The target is the HTH-type transcriptional regulator MgrA.

Target sequence: MTNSFDVSDYQRYAQAARLVARTHIKLVEALDAELAAFDISTAQYAVMAALVAGRAHTAAQICHELSYDSGAMTRMLDRLAHKDLLLRKRSLDDRRTVLVELTAHGQALYPAMLARTNLVLRQFFTRYEGDELETLAALLQKTAIS

Starting minibinder: NEDFDDVVDLLRRYYAKAKRWYRETEDPELKRGYRRLIRRIREVLEKAERVGPGDPLFIDGLDFFLMDASRELQRLRAQD

Backbone model:
């Protein structure tokens, strides 16, 4: 076998990369449009969702979860705190640890935010039939988790 | 050229959003960030108009720029 490389493989890989990127871009655009009613972005909503789901409890965990640099995360948390959606406090066990919690106001608003975002997710994903969505998720997991 | 039209359409929407959020934000640092992004998108849209859909390498470059512009717009908005 003298040549196993195929230029069409580049075209296939580039198409997959474009489709993943454009799907993400369109999904975020749709989510932002619905979340505008609450004066928050998709990224700000993702902070709240991570807290509600128990996936994060500290600023460092949220930063890691969302893959933002620490400066951007600090500003994002400042904005959410200014909107009275979350609060920060230092851990009693480790003063370097910043705990993050939703306020009562954030907790009261979150169900409406979730309902709006669920409508977007439904519009995007009910077009898949049978086990297509589960298959897509499994395929994406191969690259999203290293 | 559905790919070209789709990318240009997304870039135009991002351009409009960046201009709107530039006007709305009171934070000087965010305002500078939006302004830089507006300039970058405008330059790319002007080049896209001149070059058109016939060059696959240019279309690939638009996709990379779209990804970068989307990430930067999301990053600015997240801090706004």
């Amino acid at each position: 076998m003298t040549n196993s490389f195929d230029v069409s493989d580049y075209q296939r890989y580039a198409q997959a990369a474009r489709l993943v990127a454009r799907t993400h871009i369109k999904l975020v655009e749709a989510l932002d449009a619905e979340l505008a009613a609450f004066d928050i972005s998709t990224a700000q909503y993702a902070v709240m969702a991570a807290l509600v789901a128990g996936r994060a409890h500290t600023a460092a965990q949220i930063c890691h979860e969302l893959s933002y640099d620490s400066g951007a995360m600090t500003r994002m948390l400042d904005r959410l705190a200014h909107k009275d959606l979350l609060l920060r406090k230092r851990s009693l066990d480790d003063r370097r640890t910043v705990l993050v919690e939703l306020t009562a106001h954030g907790q009261a608003l979150y169900p409406a935010m979730l309902a709006r975002t669920n409508l977007v997710l439904r519009q995007f994903f009910t077009r898949y039939e049978g086990d297509e969505l589960e298959t897509l998720a499994a395929l994406l997991q191969k690259t999203a988790i290293s | 050229n559905e790919d070209f039209d789709d990318v240009v359409d997304l870039l135009r929407r991002y351009y409009a959003k960046a201009k709107r959020w530039y006007r709305e934000t009171e934070d000087p640092e965010l305002k500078r960030g939006y302004r830089r992004l507006i300039r970058r998108i405008r330059e790319v849209l002007e080049k896209a108009e001149r070059v058109g859909p016939g060059d696959p390498l240019f279309i690939d470059g638009l996709d990379f720029f779209l990804m970068d512009a989307s990430r930067e717009l999301q990053r600015l908005r997240a801090q706004d």

All structures here are computed, so every effect on binding is a prediction rather than a measurement.

The first design, Y14Q+M67Q, is predicted to stabilize the complex and becomes the best design so far. In binder helix 1, Tyr14 rested against target Ile25, which the smaller Gln14 only grazes. In helix 3, Gln67 keeps methionine's contact with target Ala21. Binder Leu10 moves from target Ile25 toward Arg22. These shifts do not clearly explain the gain.

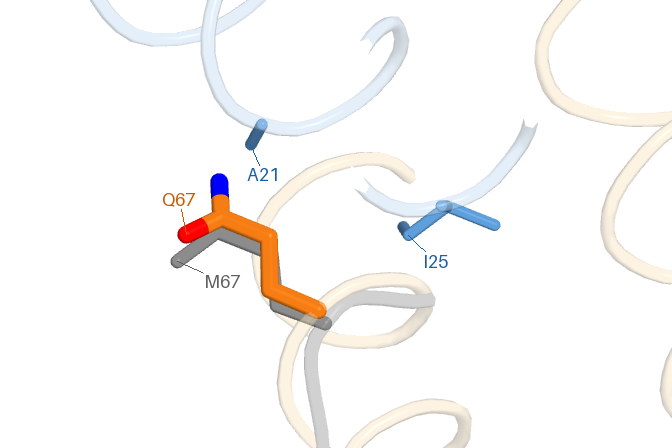
M67Q beside target Ala21 and Ile25, with the old side chain gray, the new one orange and target residues blue. Dashes in these pictures mark polar contacts in a single prediction; some don't hold up in repeat predictions, and the text doesn't count them.

With D6E+Q74R+Q79Y, the modelled interaction is essentially unchanged, and the swaps are not kept. Binder Glu6 preserves aspartate's salt bridges to target Arg22 and Lys26, and Arg74 lies against target Val28 as glutamine did. Binder Tyr79 still touches target Ala72 and Arg75, trading a hydrogen bond to Arg75 for contact with Met76.

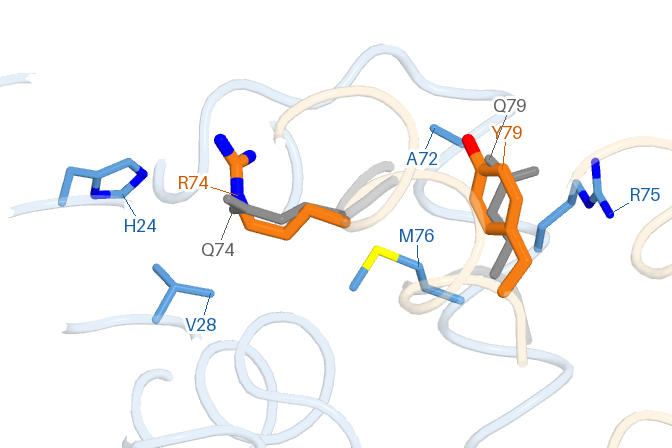
Q79Y and Q74R with target His24, Val28, Ala72, Arg75 and Met76.

Q74R+Q79Y makes the modelled interaction weaker than in the best design so far. Here binder Tyr79 retains the hydrogen bond to target Arg75 without reaching Met76, and binder Leu10 loses target Arg22. Only D6E separates this design from the previous one, suggesting that the longer acid helps in this background.

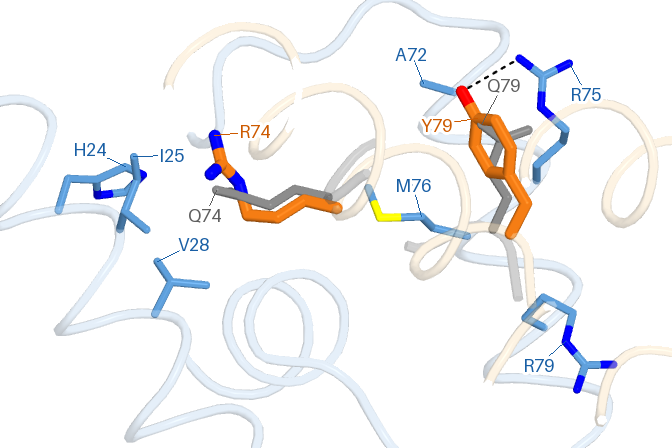
Q79Y and Q74R near target Val28, Ala72, Arg75 and Met76.

D63I+S70R+Q74W is predicted to destabilize the complex severely, leaving no reliable binding arrangement. Binder Asp63 had lain against target Arg18 and paired with Arg22, a salt bridge isoleucine cannot make. The other swaps put bulky side chains where binder Ser70 and Gln74 met target Ile25 and Val28. Lost charge pairing or crowding could be responsible.

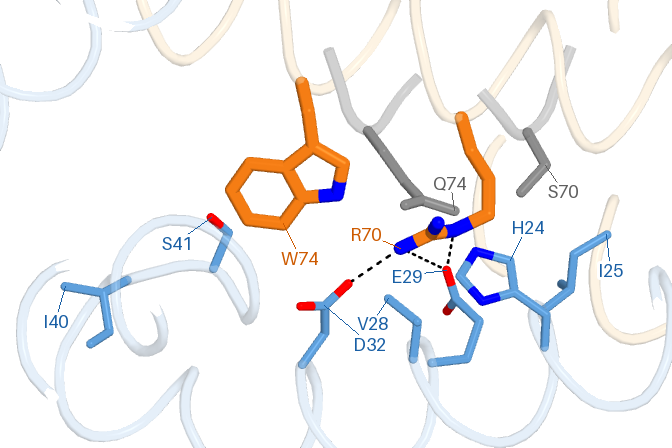
S70R and Q74W near target His24, Ile25, Val28 and Asp32.

Under K17P+R75Y+A78L+Q79N, the modelled interaction becomes much weaker, and the binder's placement is uncertain. The swaps remove salt bridges from binder Lys17 to target Glu29 and from binder Arg75 to target Asp69. They also alter binder Ala78 and Gln79, which sat against target Met76 and Ala72. Proline may additionally distort helix 1.

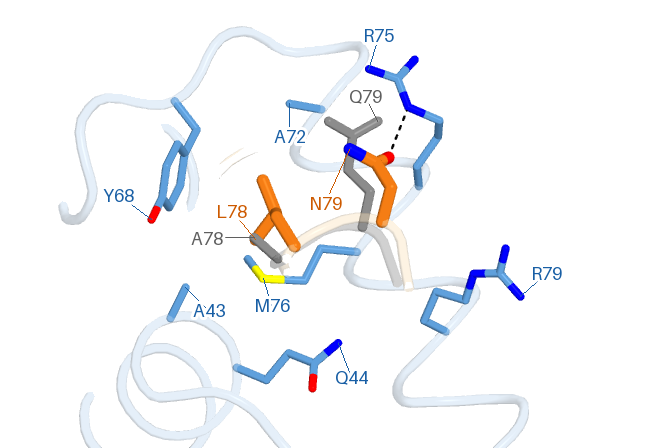
A78L and Q79N near target Gln44, Ala72, Arg75 and Met76.

D60Y+R75E+A78E is predicted to destabilize the complex. Binder Tyr60 touches target Arg18 but cannot reproduce aspartate's salt bridge, and reversing the charge at binder position 75 ends the pairing with target Asp69. Binder Glu78 hydrogen-bonds to target Tyr68, but alanine's backbone bond to target Gln44 disappears. These losses, with like charges now meeting elsewhere, probably outweigh the new contacts.

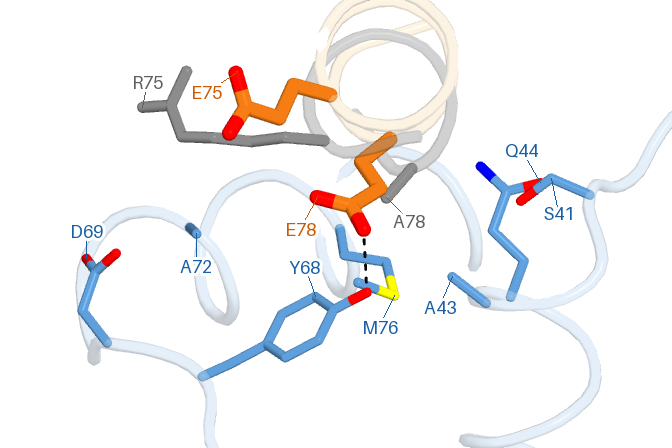
A78E and R75E near target Gln44, Tyr68, Asp69 and Met76.

The modelled interaction weakens with L10D+D63E+Q67Y. Binder Leu10 lay against target Arg22 and Lys26, and Asp10 forms salt bridges with both. However, binder Asp3 loses its bridge to Arg22 and Asp6 its bridge to Lys26, so the added acid may merely compete for occupied partners. Binder Glu63 and Tyr67 retain their predecessors' contacts.

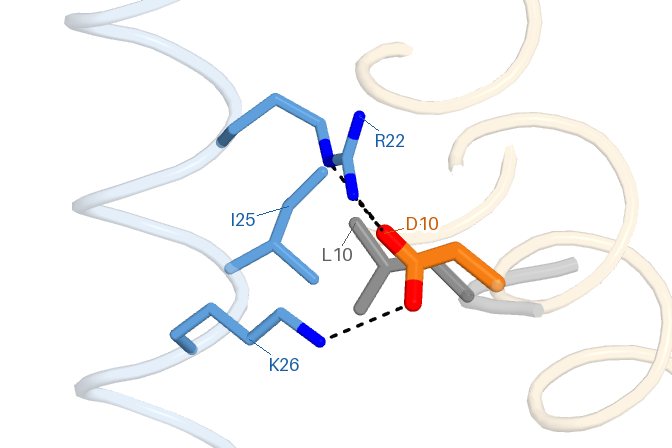
L10D with target Arg22, Ile25 and Lys26.

For L10A+Q14R+L30F+A78E, the prediction is a large destabilization with no dependable pose. Alanine shortens the binder side chain that covered target Arg22 and Lys26, while Glu78 brings charge to a site beside target Met76. Binder positions 14 and 30 had only marginal contacts. The four effects cannot be separated.

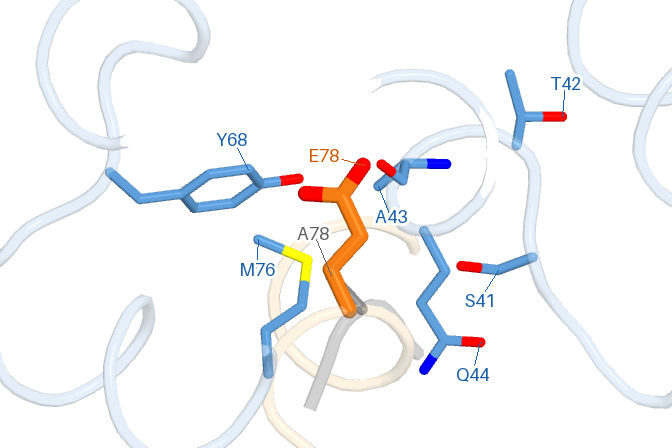
A78E near target Gln44, Tyr68 and Met76, overlaid on the earlier design's pose.

Q14M+L30I+Q67F+Q79R gives a weaker modelled interaction. Binder Met14 remains peripheral, Ile30 has no lasting target contact, and Phe67 meets target Ala21 as glutamine did. Binder Arg79 gives up the contact with target Ala72 and the hydrogen bond to target Arg75, placing a positive charge beside that arginine. Repulsion is a plausible cause.

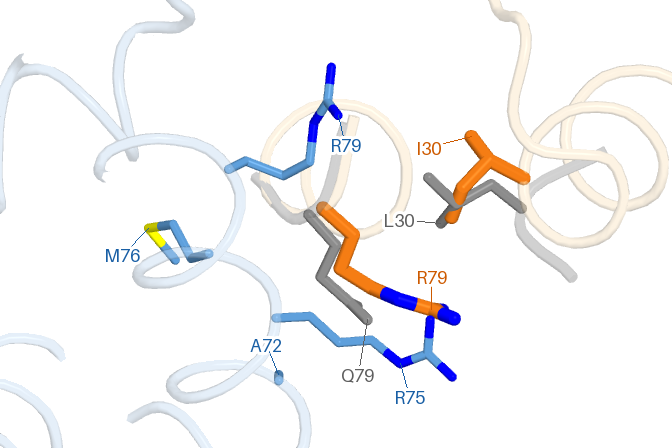
Q79R and L30I with target Ala72, Arg75, Met76 and Arg79.

K17L+W21Y+Q79Y strengthens the modelled interaction, and all three swaps are carried forward. Binder Leu17 gives up lysine's salt bridge to target Glu29, while Tyr21, like tryptophan, only brushes target Asp32. Binder Tyr79 spreads across target Ala72, Arg75 and Met76. Backbone hydrogen bonds also appear from binder Arg77 to target Ser41 and from binder Asp80 to target Lys83. The end of helix 3 may be better seated, although Q79Y brought no gain in its earlier combinations.

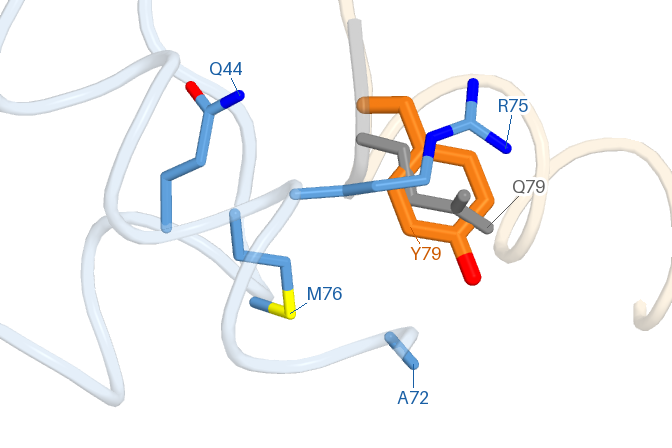
Q79Y with target Gln44, Ala72, Arg75 and Met76.

L10Q+S70A+Q74H+Y79P is predicted to destabilize the complex greatly, and no convincing pose remains. All four binder positions had rested on the target: Leu10 on Arg22 and Lys26, Ser70 on Ile25, Gln74 on Val28, and Tyr79 on the patch around Met76. Proline removes the aromatic ring and may also disturb the end of the helix.

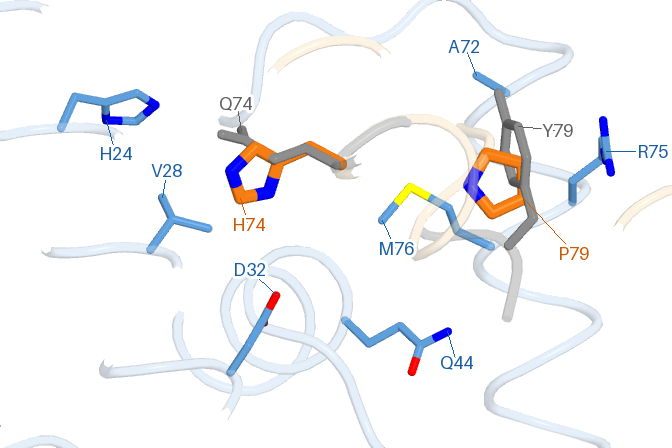
Y79P and Q74H near target Val28, Ala72, Arg75 and Met76, overlaid on the earlier design's pose.

With L10I+R13F+L17V+D60E, the modelled interaction is far weaker and the binding geometry unresolved. Phenylalanine cannot replace binder Arg13's salt bridge to target Glu29, and Glu60 lengthens the acid that paired with target Arg18. Isoleucine and valine branch close to the backbone, which could alter how helix 1 fits, but no single swap can be blamed.

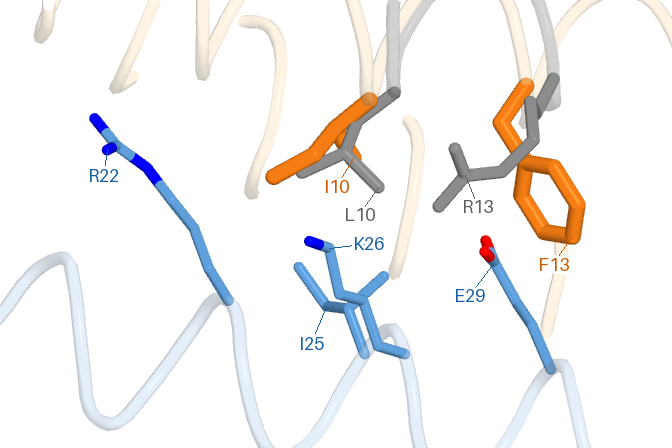
L10I and R13F with target Arg22, Ile25, Lys26 and Glu29.

A large predicted destabilization follows L10K+R20E+D63E+Q74N, with no trustworthy placement of the binder. Binder Lys10 would bring positive charge toward target Arg22 and Lys26, a likely penalty. The remaining swaps reverse a peripheral charge near target Ala36, lengthen the acid facing target Arg18 and Arg22, and shorten the side chain on target Val28.

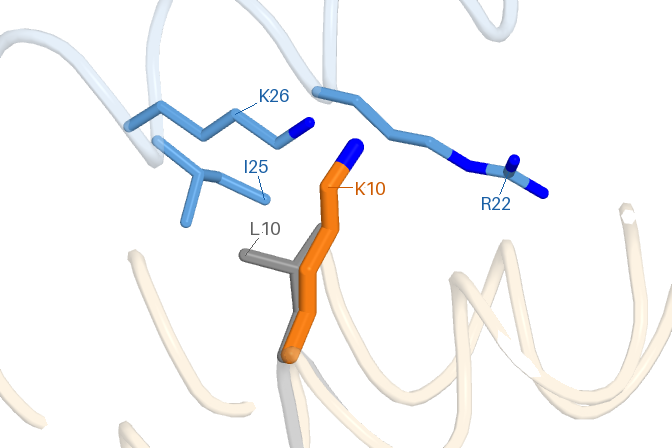
L10K with target Arg22, Ile25 and Lys26, overlaid on the earlier design's pose.

D6E+I59L+Q74R leaves the predicted stability about the same and is not retained. Binder Glu6 and Arg74 keep the existing partners at those positions, and neither residue at position 59 steadily touches the target. A further salt bridge, from binder Asp63 to target Arg18, yields no clear net benefit.

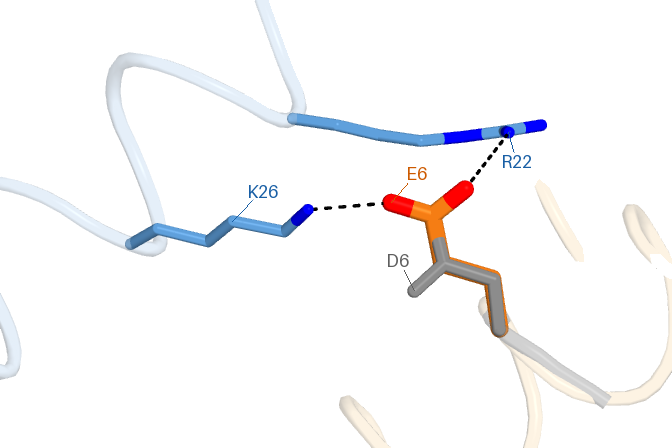
D6E with target Arg22 and Lys26.

D6E+D9E+L17I+G61E is predicted to stabilize the complex and becomes the best design so far. Binder Ile17 sits against target Glu29, which leucine only grazed, and Glu6 maintains the bridges to target Arg22 and Lys26. Binder positions 9 and 61 have no persistent target contact before or after. Glutamate favors helices more than aspartate or glycine does, so steadier helices may contribute alongside the closer packing.

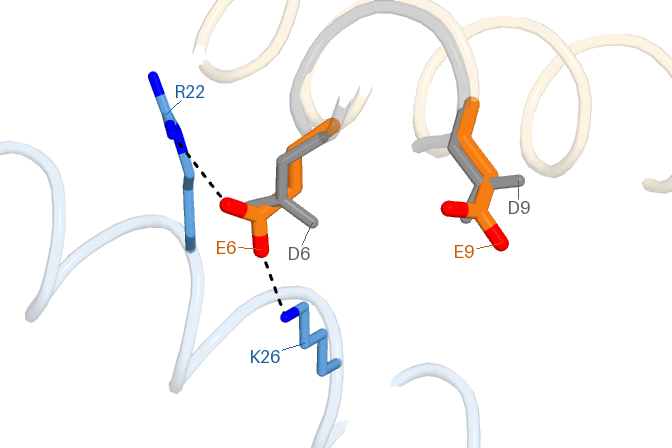
D6E and D9E with target Arg22 and Lys26.

E6D+S70F makes no appreciable difference to the modelled interaction and is not adopted. Binder Asp6 keeps both salt bridges. Binder Phe70 extends serine's contact with target Ile25 to His24 and Val28, but binder Gln74 loses Val28. The ring therefore seems to fit, partly by taking over a neighbor's contact.

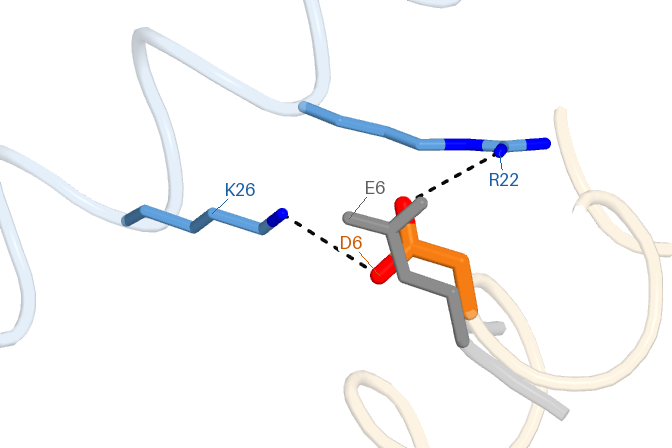
E6D with target Arg22 and Lys26.

The best design overall carries D6E+D9E+Y14Q+K17I+W21Y+G61E+M67Q+Q79Y relative to the start. Its modelled interaction is much stronger, and its interface is predicted with confidence.

Final minibinder: NEDFDEVVELLRRQYAIAKRYYRETEDPELKRGYRRLIRRIREVLEKAERVGPGDPLFIDELDFFLQDASRELQRLRAYD

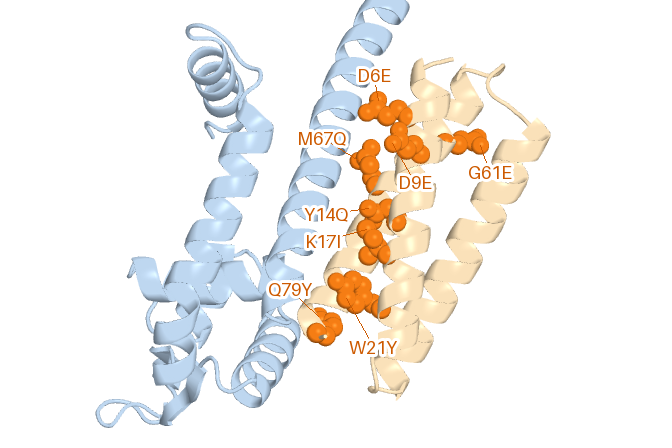
The final complex, with the target pale blue, the binder pale orange and side chains that differ from the start as orange spheres.

The predictions favor a binder that meets target Arg18, Arg22 and Lys26 with acids, here Asp3, Glu6, Asp60 and Asp63, and with leucine at position 10 lying against Arg22 and Lys26. Target Glu29 is served by binder Arg13 and the nonpolar Ile17. Along helix 3, binder Leu66, Gln67, Ser70 and Gln74 cover target Ala21, Ile25 and Val28, with room for a ring at position 70. At the helix end, binder Arg77 pairs with target Asp32, a small Ala78 sits by target Gln44 and Met76, and aromatic Tyr79 covers target Ala72, Arg75 and Met76.

The predictions disfavor replacing binder Leu10, Asp63 or Ala78, putting proline in the contacting helices, and placing positive charge at binder positions 10 or 79, which face basic target residues. Because these swaps were always made alongside others, the preferences for individual positions remain inferences.